# Antibody Fv variants against a clostridial Dam-replacing protein HTH domain

The target was the Dam-replacing protein HTH domain-containing protein from Clostridia: MSWKNEVQKVINVLCPVGGVFSLDDIYQFGDHFKELYPNNYHINEKIRQMLQFLRDDGIIDFIENNGEYRRLK

Starting Fv (heavy H: and light L:, each numbered sequentially; target residues are unprefixed): VH: EVQLVESGGGLVQPGGSLRLSCAASGFDLDDGDLDWVRQAPGKGLEWVADVDADDDSPIYNQRFKGRFTLSVDRSKNTLYLQMNSLRAEDTAVYYCARDDLHTTGLHYWGQGTLVTVSS VL: DIQMTQSPSSLSASVGDRVTITCKASQDVGYGLAWYQQKPGKAPKLLIYSATNLHTGVPSRFSGSGSGTDFTLTISSLQPEDFATYYCQQYYQVPPTFGQGTKVEIK

Predicted starting complex, target first:
């Protein structure tokens, strides 16, 4: 299961398309990601990396607020 | 365009086995999850299983306790559902459906194939 | 498993009526909710995803609202082709689960 796809699946239940979600919203799924990737000790850093890839893919956009994003797809 | 065609349904005795097929066209199996959903006559919808688009990892509804097994033949763009130890309550129309990662709803559905488990 | 409970189980309404169907989840499912329409003898069709987003090609008289545990599908002006059974589905956690369905009959 790819990290990027697993982050996207979490975004898809956090808000509708066009909606806003925060970094803290995704961090609340930390235990979920730990179950998927038990050998990763840098879960939050990995989430931030995947958000950049999702932005590059046009799935989300960064809002110039502290850790806020818009779901584009 | 995108099509999902189920086949392999039929009449089978309790305890028997049946393999359902879902032939996909108009998209690659890598582009989204494929699901099996069933509907007993006159009843509602029940999710059975899906396969992950990335690595063919199956996920099952535990209600079926290992009686059902998914497999994928990428050369034929086909998802299979192997059903073993069939019971009368498995009588249903079995639909193949596609989950698009961008929507996460079941966007495309086949016409269904009927499985009847009866002595 | 997350139980999805629809209300009402059935209803009769006239063409032009506003119809409201509710769906309650046994625990918080965020926006991970879809609505489907199923006509007799046919496969279901997706109407609404992410609780509120109208699927492409679905008439604008359909709308979804809610988040968390309480969700509503609204048909603003019922049409003859809307005779069908409607299902909600959560996809927040495995296994995805459906409501029992709401049968809409046109008087």
């Amino acid at each position: 299961m790819s990290w990027k796809n697993e982050v996207q699946k979490v975004i898809n239940v956090l808000c509708p398309v066009g909606g806003v979600f925060s970094l803290d919203d995704i961090y609340q799924f930390g235990d979920h990601f730990k179950e998927l990737y038990p050998n990763n000790y840098h879960i939050n850093e990995k989430i931030r990396q995947m958000l950049q890839f999702l932005r590059d893919d046009g799935i989300i956009d960064f809002i110039e607020n502290n850790g806020e994003y818009r779901r584009l797809k | 365009e995108v099509q999902l065609v189920e086949s392999g349904g039929g009449l089978v005795q309790p305890g028997g086995s049946l393999r359902l097929s879902c032939a996909a066209s108009g998209f690659d199996l890598d582009d989204g999850d494929l699901d099996w959903v069933r509907q007993a006559p006159g009843k509602g919808l029940e999710w059975v299983a899906d396969v992950d688009a990335d690595d063919d990892s199956p996920i099952y509804n535990q209600r079926f306790k290992g009686r059902f097994t998914l497999s994928v033949d990428r050369s034929k763009n086909t998802l299979y559902l192997q059903m073993n130890s069939l019971r009368a309550e498995d009588t249903a129309v079995y639909y193949c459906a596609r989950d698009d990662l961008h929507t996460t709803g079941l966007h495309y559905w086949g016409q269904g194939t009927l499985v009847t488990v009866s002595s | 498993d997350i139980q999805m409970t629809q209300s009402p189980s059935s209803l009769s309404a006239s063409v032009g009526d506003r119809v409201t169907i509710t769906c309650k989840a046994s625990q918080d499912v965020g926006y991970g909710l879809a609505w489907y329409q199923q006509k007799p003898g046919k496969a279901p069709k997706l109407l609404i995803y992410s609780a509120t987003n109208l699927h492409t090609g679905v008439p604008s008289r359909f709308s979804g609202s809610g988040s968390g545990t309480d969700f509503t599908l609204t048909i603003s002006s019922l049409q003859p082709e809307d005779f069908a059974t409607y299902y909600c589905q959560q996809y927040y956690q495995v296994p995805p689960t459906f409501g029992q369905g709401t049968k809409v009959e046109i008087k």

All structures were computed, so every binding effect is a prediction, not a measurement.

Mutant 1 combined H:L101F, L:G30L, L:Y31V and L:Y49F. H:Leu101 (CDR-H3) lay against Asn5 and Lys9. In CDR-L1, L:Gly30 grazed Val13 and L:Tyr31 covered Leu14, Cys15 and Pro16. Framework L:Tyr49 brushed Val17 and Arg71. With these replacements, predicted binding was stronger, and this mutant became the parent. L:Leu30 reached Val13, Leu14 and Phe29, while L:Val31 met Val13 and Cys15 and kept a backbone hydrogen bond to Val13. The phenylalanines retained their predecessors' contacts. Covering more hydrophobic surface plausibly helped, though no replacement was tested alone.

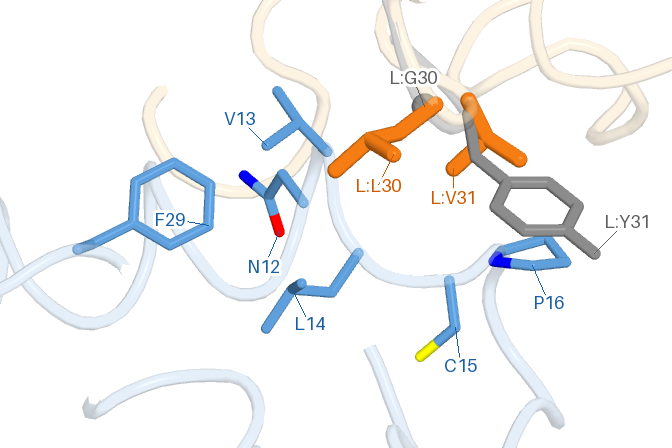
L:Y31V and L:G30L near Val13, Leu14, Cys15 and Phe29, with old side chains gray, new ones orange and target residues blue. These views use one predicted model apiece and draw its polar contacts as dashes; the text goes by what most predictions agree on, which may be fewer bonds.

Mutant 2 carried H:T103A, L:L30F, L:F49H and L:Y91H. H:Thr103 and L:Phe49 made only glancing contacts, L:Leu30 covered the Phe29 patch, and L:Tyr91 (CDR-L3) rested on Val13. The modeled hold on the target was far weaker than the parent's. No reliable pose emerged. A rigid ring at L:30 or a more polar one at L:91 may have suited the Val13 surface poorly.

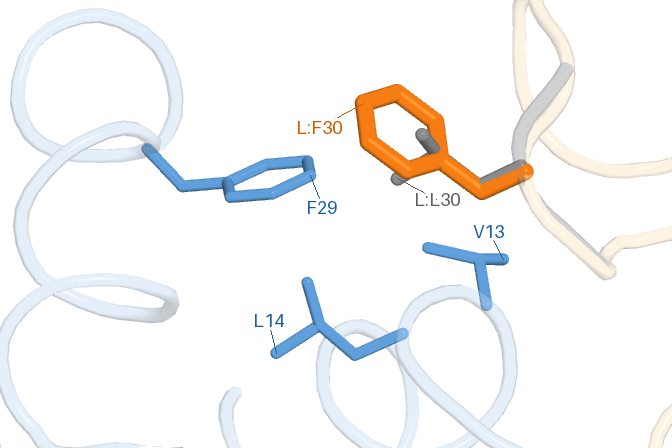
L:L30F overlaid on the parent's pose, with Val13, Leu14 and Phe29.

Mutant 3 introduced H:D54S, L:V31E, L:G32L and L:S50L. H:Asp54 (CDR-H2) hydrogen-bonded to the Ser2 backbone, and L:Val31 and L:Gly32 bordered Val13. L:Ser50 (CDR-L2) touched Pro16 and hydrogen-bonded to Arg71 and the Asn12 backbone. The changes seemed to hurt predicted binding badly. The complex could not be modeled with confidence. Leucine lacks serine's hydroxyl, and glutamate would have brought charge onto a nonpolar patch.

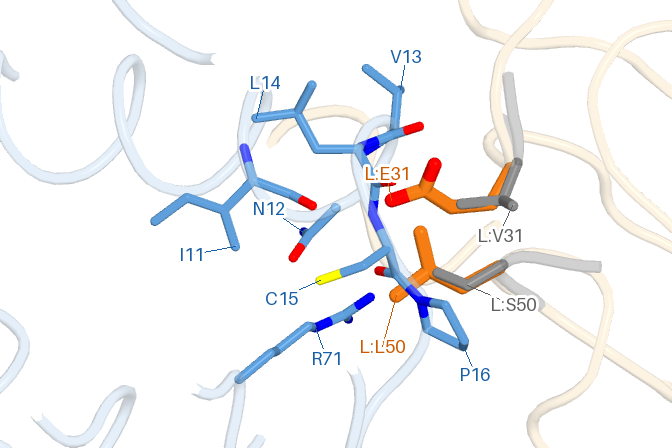
L:V31E and L:S50L overlaid on the parent's pose, with Asn12, Val13, Cys15 and Arg71.

Mutant 4 comprised H:D54S, H:D55S, H:T103V and L:Y92V. The aspartates hydrogen-bonded to the backbone at Ser2 and Met1, H:Thr103 skimmed Asn12, and L:Tyr92 spanned Val13 and Phe29. Given these replacements, the mutant was expected to fall short of the parent. Both hydrogen bonds disappeared, although H:Ser55 touched Met1, and H:Val103 had no stable contact. L:Val92 kept only Val13, apparently being too short to reach Phe29.

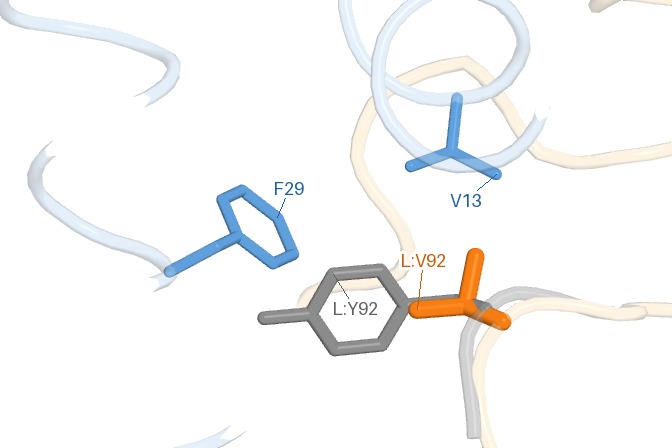
L:Y92V beside Val13 and Phe29.

Mutant 5 contained H:D52T, H:D54N and H:H102P. H:Asp52 touched Met1 and sat near the like-charged Glu6, while H:Asp54 contacted Met1 and Ser2. H:His102 met Ile59 and made a backbone hydrogen bond with Arg71. The set probably improved binding in the model, and it became the parent. H:Pro102 nestled against Gln8 and Ile59, with a backbone hydrogen bond to Asn12. H:Thr52 grazed Ser2 and Glu6, H:Asn54 stayed on Ser2, and H:Phe101 lost Lys9. Reduced charge repulsion and a stiffer CDR-H3 may each have contributed.

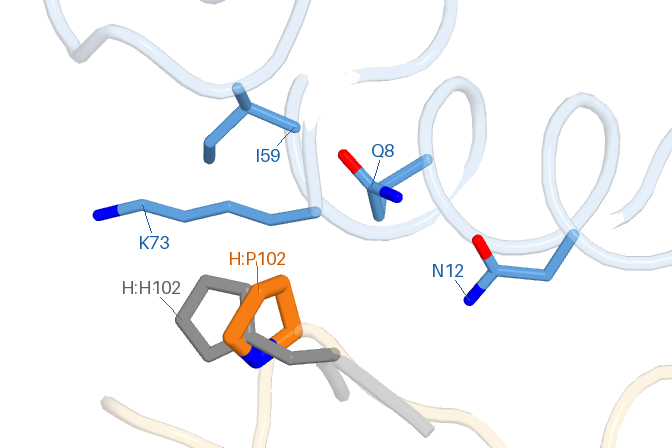
H:H102P among Gln8, Asn12, Ile59 and Lys73.

Mutant 6 paired L:S50N with L:Y92E. The serine bridged Asn12 and Arg71, and the tyrosine covered Val13 and Phe29. Modeled together, they appeared to impair binding severely. The binder found no dependable position. Asparagine may have been too large for the serine's niche, and glutamate was a poor match for two hydrophobic side chains.

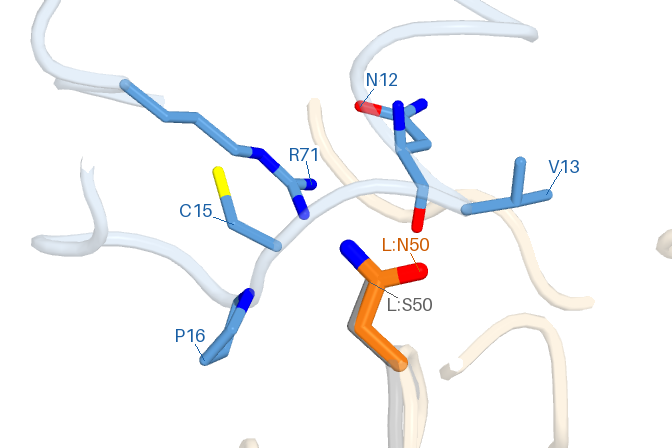
L:S50N overlaid on the parent's pose, with Asn12, Pro16 and Arg71.

Mutant 7 combined H:N54R, H:T104F, L:S50D and L:Y91F. H:Asn54 touched Ser2, H:Thr104 and L:Ser50 both hydrogen-bonded to Asn12, and L:Tyr91 lay on Val13. With these in place, predicted binding was much weaker than the parent's. The pose was uncertain. Although aspartate might have paired with Arg71, losing both small hydroxyl side chains around Asn12 could have outweighed that.

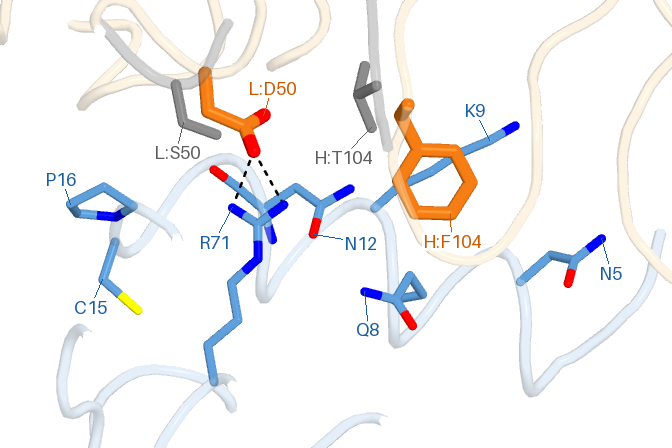
L:S50D and H:T104F around Lys9, Asn12, Pro16 and Arg71.

Mutant 8 carried H:D33Y, L:T52Y and L:Y91Q. H:Asp33 (CDR-H1) formed a salt bridge with Lys9 despite lying near Glu6. L:Thr52 skimmed Pro16, and L:Tyr91 contacted Val13. The computed hold on the target was far weaker. No convincing complex resulted. Giving up the salt bridge and the ring on Val13 were both plausible causes.

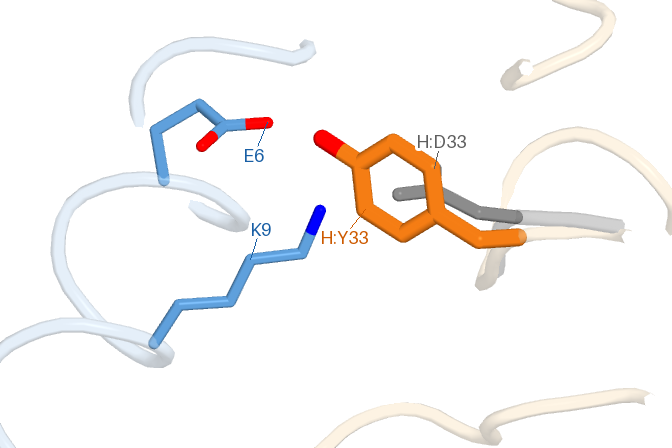
H:D33Y overlaid on the parent's pose, with Glu6 and Lys9.

Mutant 9 paired H:I59Y, at a CDR-H2 position without steady contact, with L:Y91V, which replaced a ring lying on Val13. The changes seemed to hurt predicted binding. H:Tyr59 also stayed clear of the target, and L:Val91 only grazed Val13. L:Leu30 gained Leu14 and L:Val31 gained Pro16, but H:Phe101 lost Asn5 and L:Ser50 lost its bond to Asn12. The shorter side chain at L:91 may have let the interface shift.

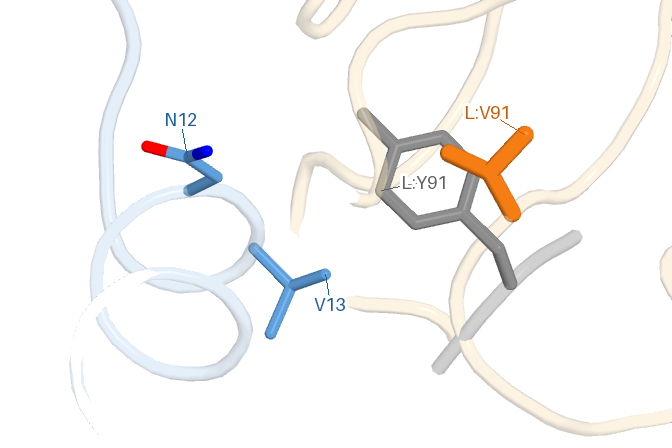
L:Y91V beside Asn12 and Val13.

Mutant 10 introduced H:S57M and H:F101Y. H:Ser57 (CDR-H2) had no lasting contact, and H:Phe101 lay against Asn5 and Gln8. Given this pair, the mutant was expected to surpass the parent, and it took over that role. H:Met57 reached Leu36, while H:Tyr101 moved onto the target's Ile59. Either new hydrophobic contact could have accounted for the gain.

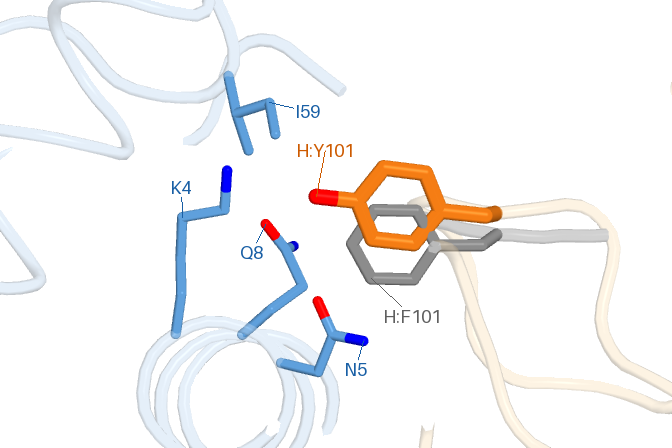
H:F101Y near Lys4, Asn5, Gln8 and Ile59.

Mutant 11 contained H:N54G and L:N53Y. H:Asn54 only brushed Met1 and Ser2, whereas L:Asn53 (CDR-L2) lay against Pro16 and Val17 and hydrogen-bonded to the Val17 backbone. The pair probably impaired binding greatly in the model. No pose could be trusted. Tyrosine likely could not reproduce the compact amide's bond to this loop.

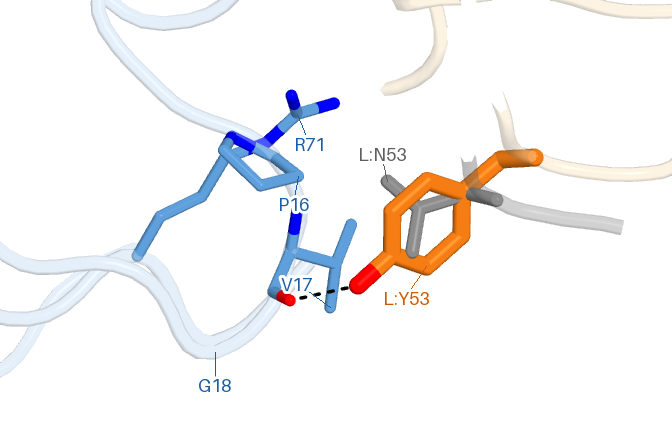
L:N53Y beside Pro16, Val17, Gly18 and Arg71.

Mutant 12 comprised H:D30E, L:V29Q, L:G32D and L:S50G. H:Asp30 had no steady partner, L:Val29 and L:Gly32 skimmed Val13, and L:Ser50 bonded to Asn12 and Arg71. As modeled, the set appeared to impair binding severely. Its placement on the target was unresolved. Glycine removed the hydroxyl, suggesting that smallness alone was insufficient at L:50, though the new charge beside Val13 could also have been responsible.

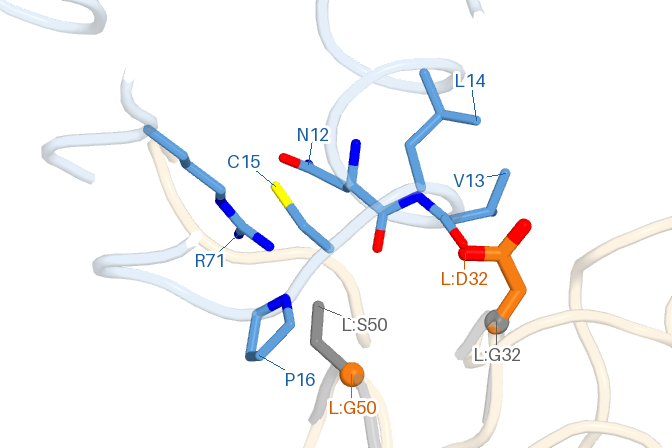
L:S50G and L:G32D overlaid on the parent's pose, with Asn12, Val13, Pro16 and Arg71.

Mutant 13 paired L:L30S with L:N53S. The leucine covered Val13 and Phe29, and the asparagine held the Pro16–Val17 loop. With both serines in place, predicted binding was far weaker than the parent's. No well-defined pose remained. Serine probably offered too little nonpolar surface at L:30 and too little reach at L:53.

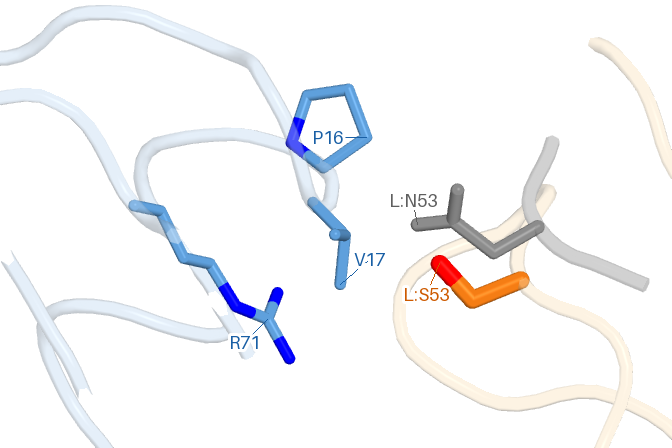
L:N53S near Pro16, Val17 and Arg71.

Mutant 14 combined H:Y101F, L:N53L, L:Y91W and L:Y92H. H:Tyr101 touched Ile59, L:Asn53 bonded to Val17, and the CDR-L3 tyrosines shared Val13. The modeled hold on the target was much weaker. The binding mode was unclear. Earlier parents had tolerated H:Phe101, which pointed toward the light chain, where leucine lacked the amide and both rings changed shape.

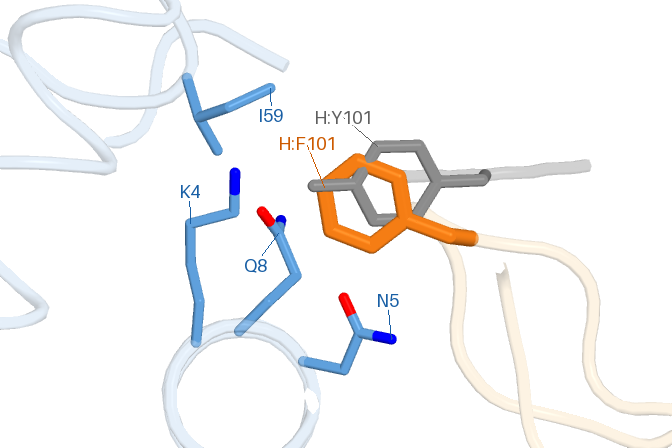
H:Y101F with Lys4, Asn5, Gln8 and Ile59.

Mutant 15 carried H:A53E, H:P102M, L:G32P and L:Y91F. H:Ala53 had no stable contact. H:Pro102 fitted against Gln8, Ile59 and Lys73, with backbone hydrogen bonds to Gln8 and Asn12, while L:Gly32 and L:Tyr91 bordered Val13. The changes seemed to hurt predicted binding badly. Modeling gave no credible pose. Removing one proline and adding another may have reshaped both loops.

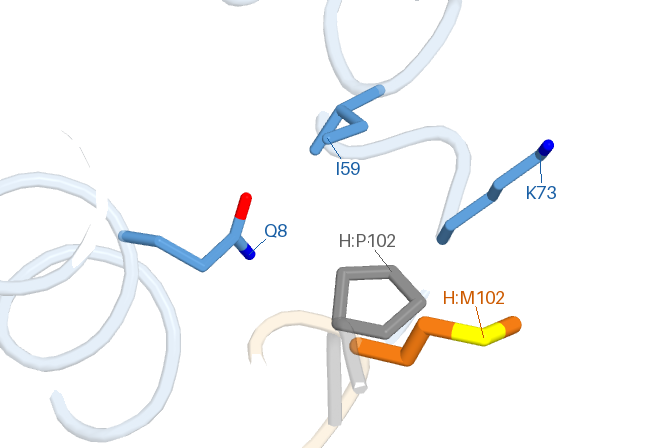
H:P102M overlaid on the parent's pose, with Gln8, Ile59 and Lys73.

Mutant 16 paired L:L30I with L:Y91I. Both original residues lay on Val13, and the leucine also reached Phe29. Given these replacements, the mutant was expected to fall far short of the parent. L:Ile30 touched Val13 and Leu14 but not Phe29, and L:Ile91 scarcely met Val13. Shape evidently mattered as well as hydrophobicity, although these modest contact losses did not fully explain so large a drop.

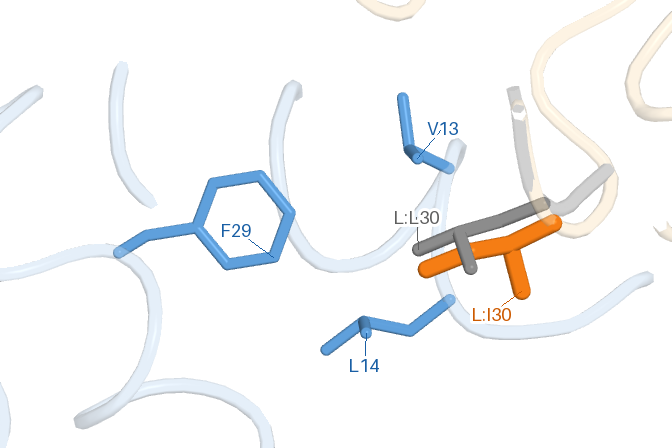
L:L30I beside Val13, Leu14 and Phe29.

The best design was mutant 10, which included the replacements from mutants 1 and 5 and was predicted to bind far better than the starting Fv: VH: EVQLVESGGGLVQPGGSLRLSCAASGFDLDDGDLDWVRQAPGKGLEWVADVTANDDMPIYNQRFKGRFTLSVDRSKNTLYLQMNSLRAEDTAVYYCARDDYPTTGLHYWGQGTLVTVSS VL: DIQMTQSPSSLSASVGDRVTITCKASQDVLVGLAWYQQKPGKAPKLLIFSATNLHTGVPSRFSGSGSGTDFTLTISSLQPEDFATYYCQQYYQVPPTFGQGTKVEIK

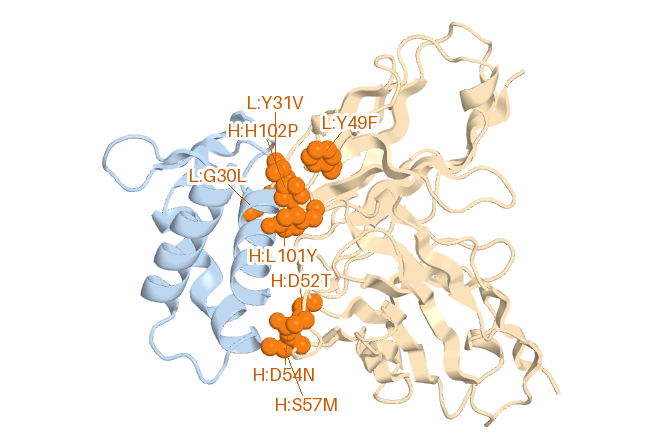
The final complex, with the target pale blue, the binder pale orange and side chains that differ from the start as orange spheres.

Overall, the predictions favored hydrophobic cover around Val13 and Phe29, from leucine at L:30, valine at L:31 and tyrosines at L:91 and L:92. Around Asn12, Arg71 and the Pro16–Val17 loop, they favored compact hydrogen-bonding side chains: L:Ser50, L:Asn53 and H:Thr104. The heavy chain did best with proline at H:102 and tyrosine at H:101 against Ile59, methionine at H:57 on Leu36, aspartate at H:33 opposite Lys9, and a neutral residue at H:52 near Glu6.

The models disfavored charge beside Val13, shorter side chains at L:91 or L:92, and any tested replacement of L:Ser50, L:Asn53, L:Tyr91 or L:Gly32. Because every mutant carried several replacements, these preferences remained inferences from combinations.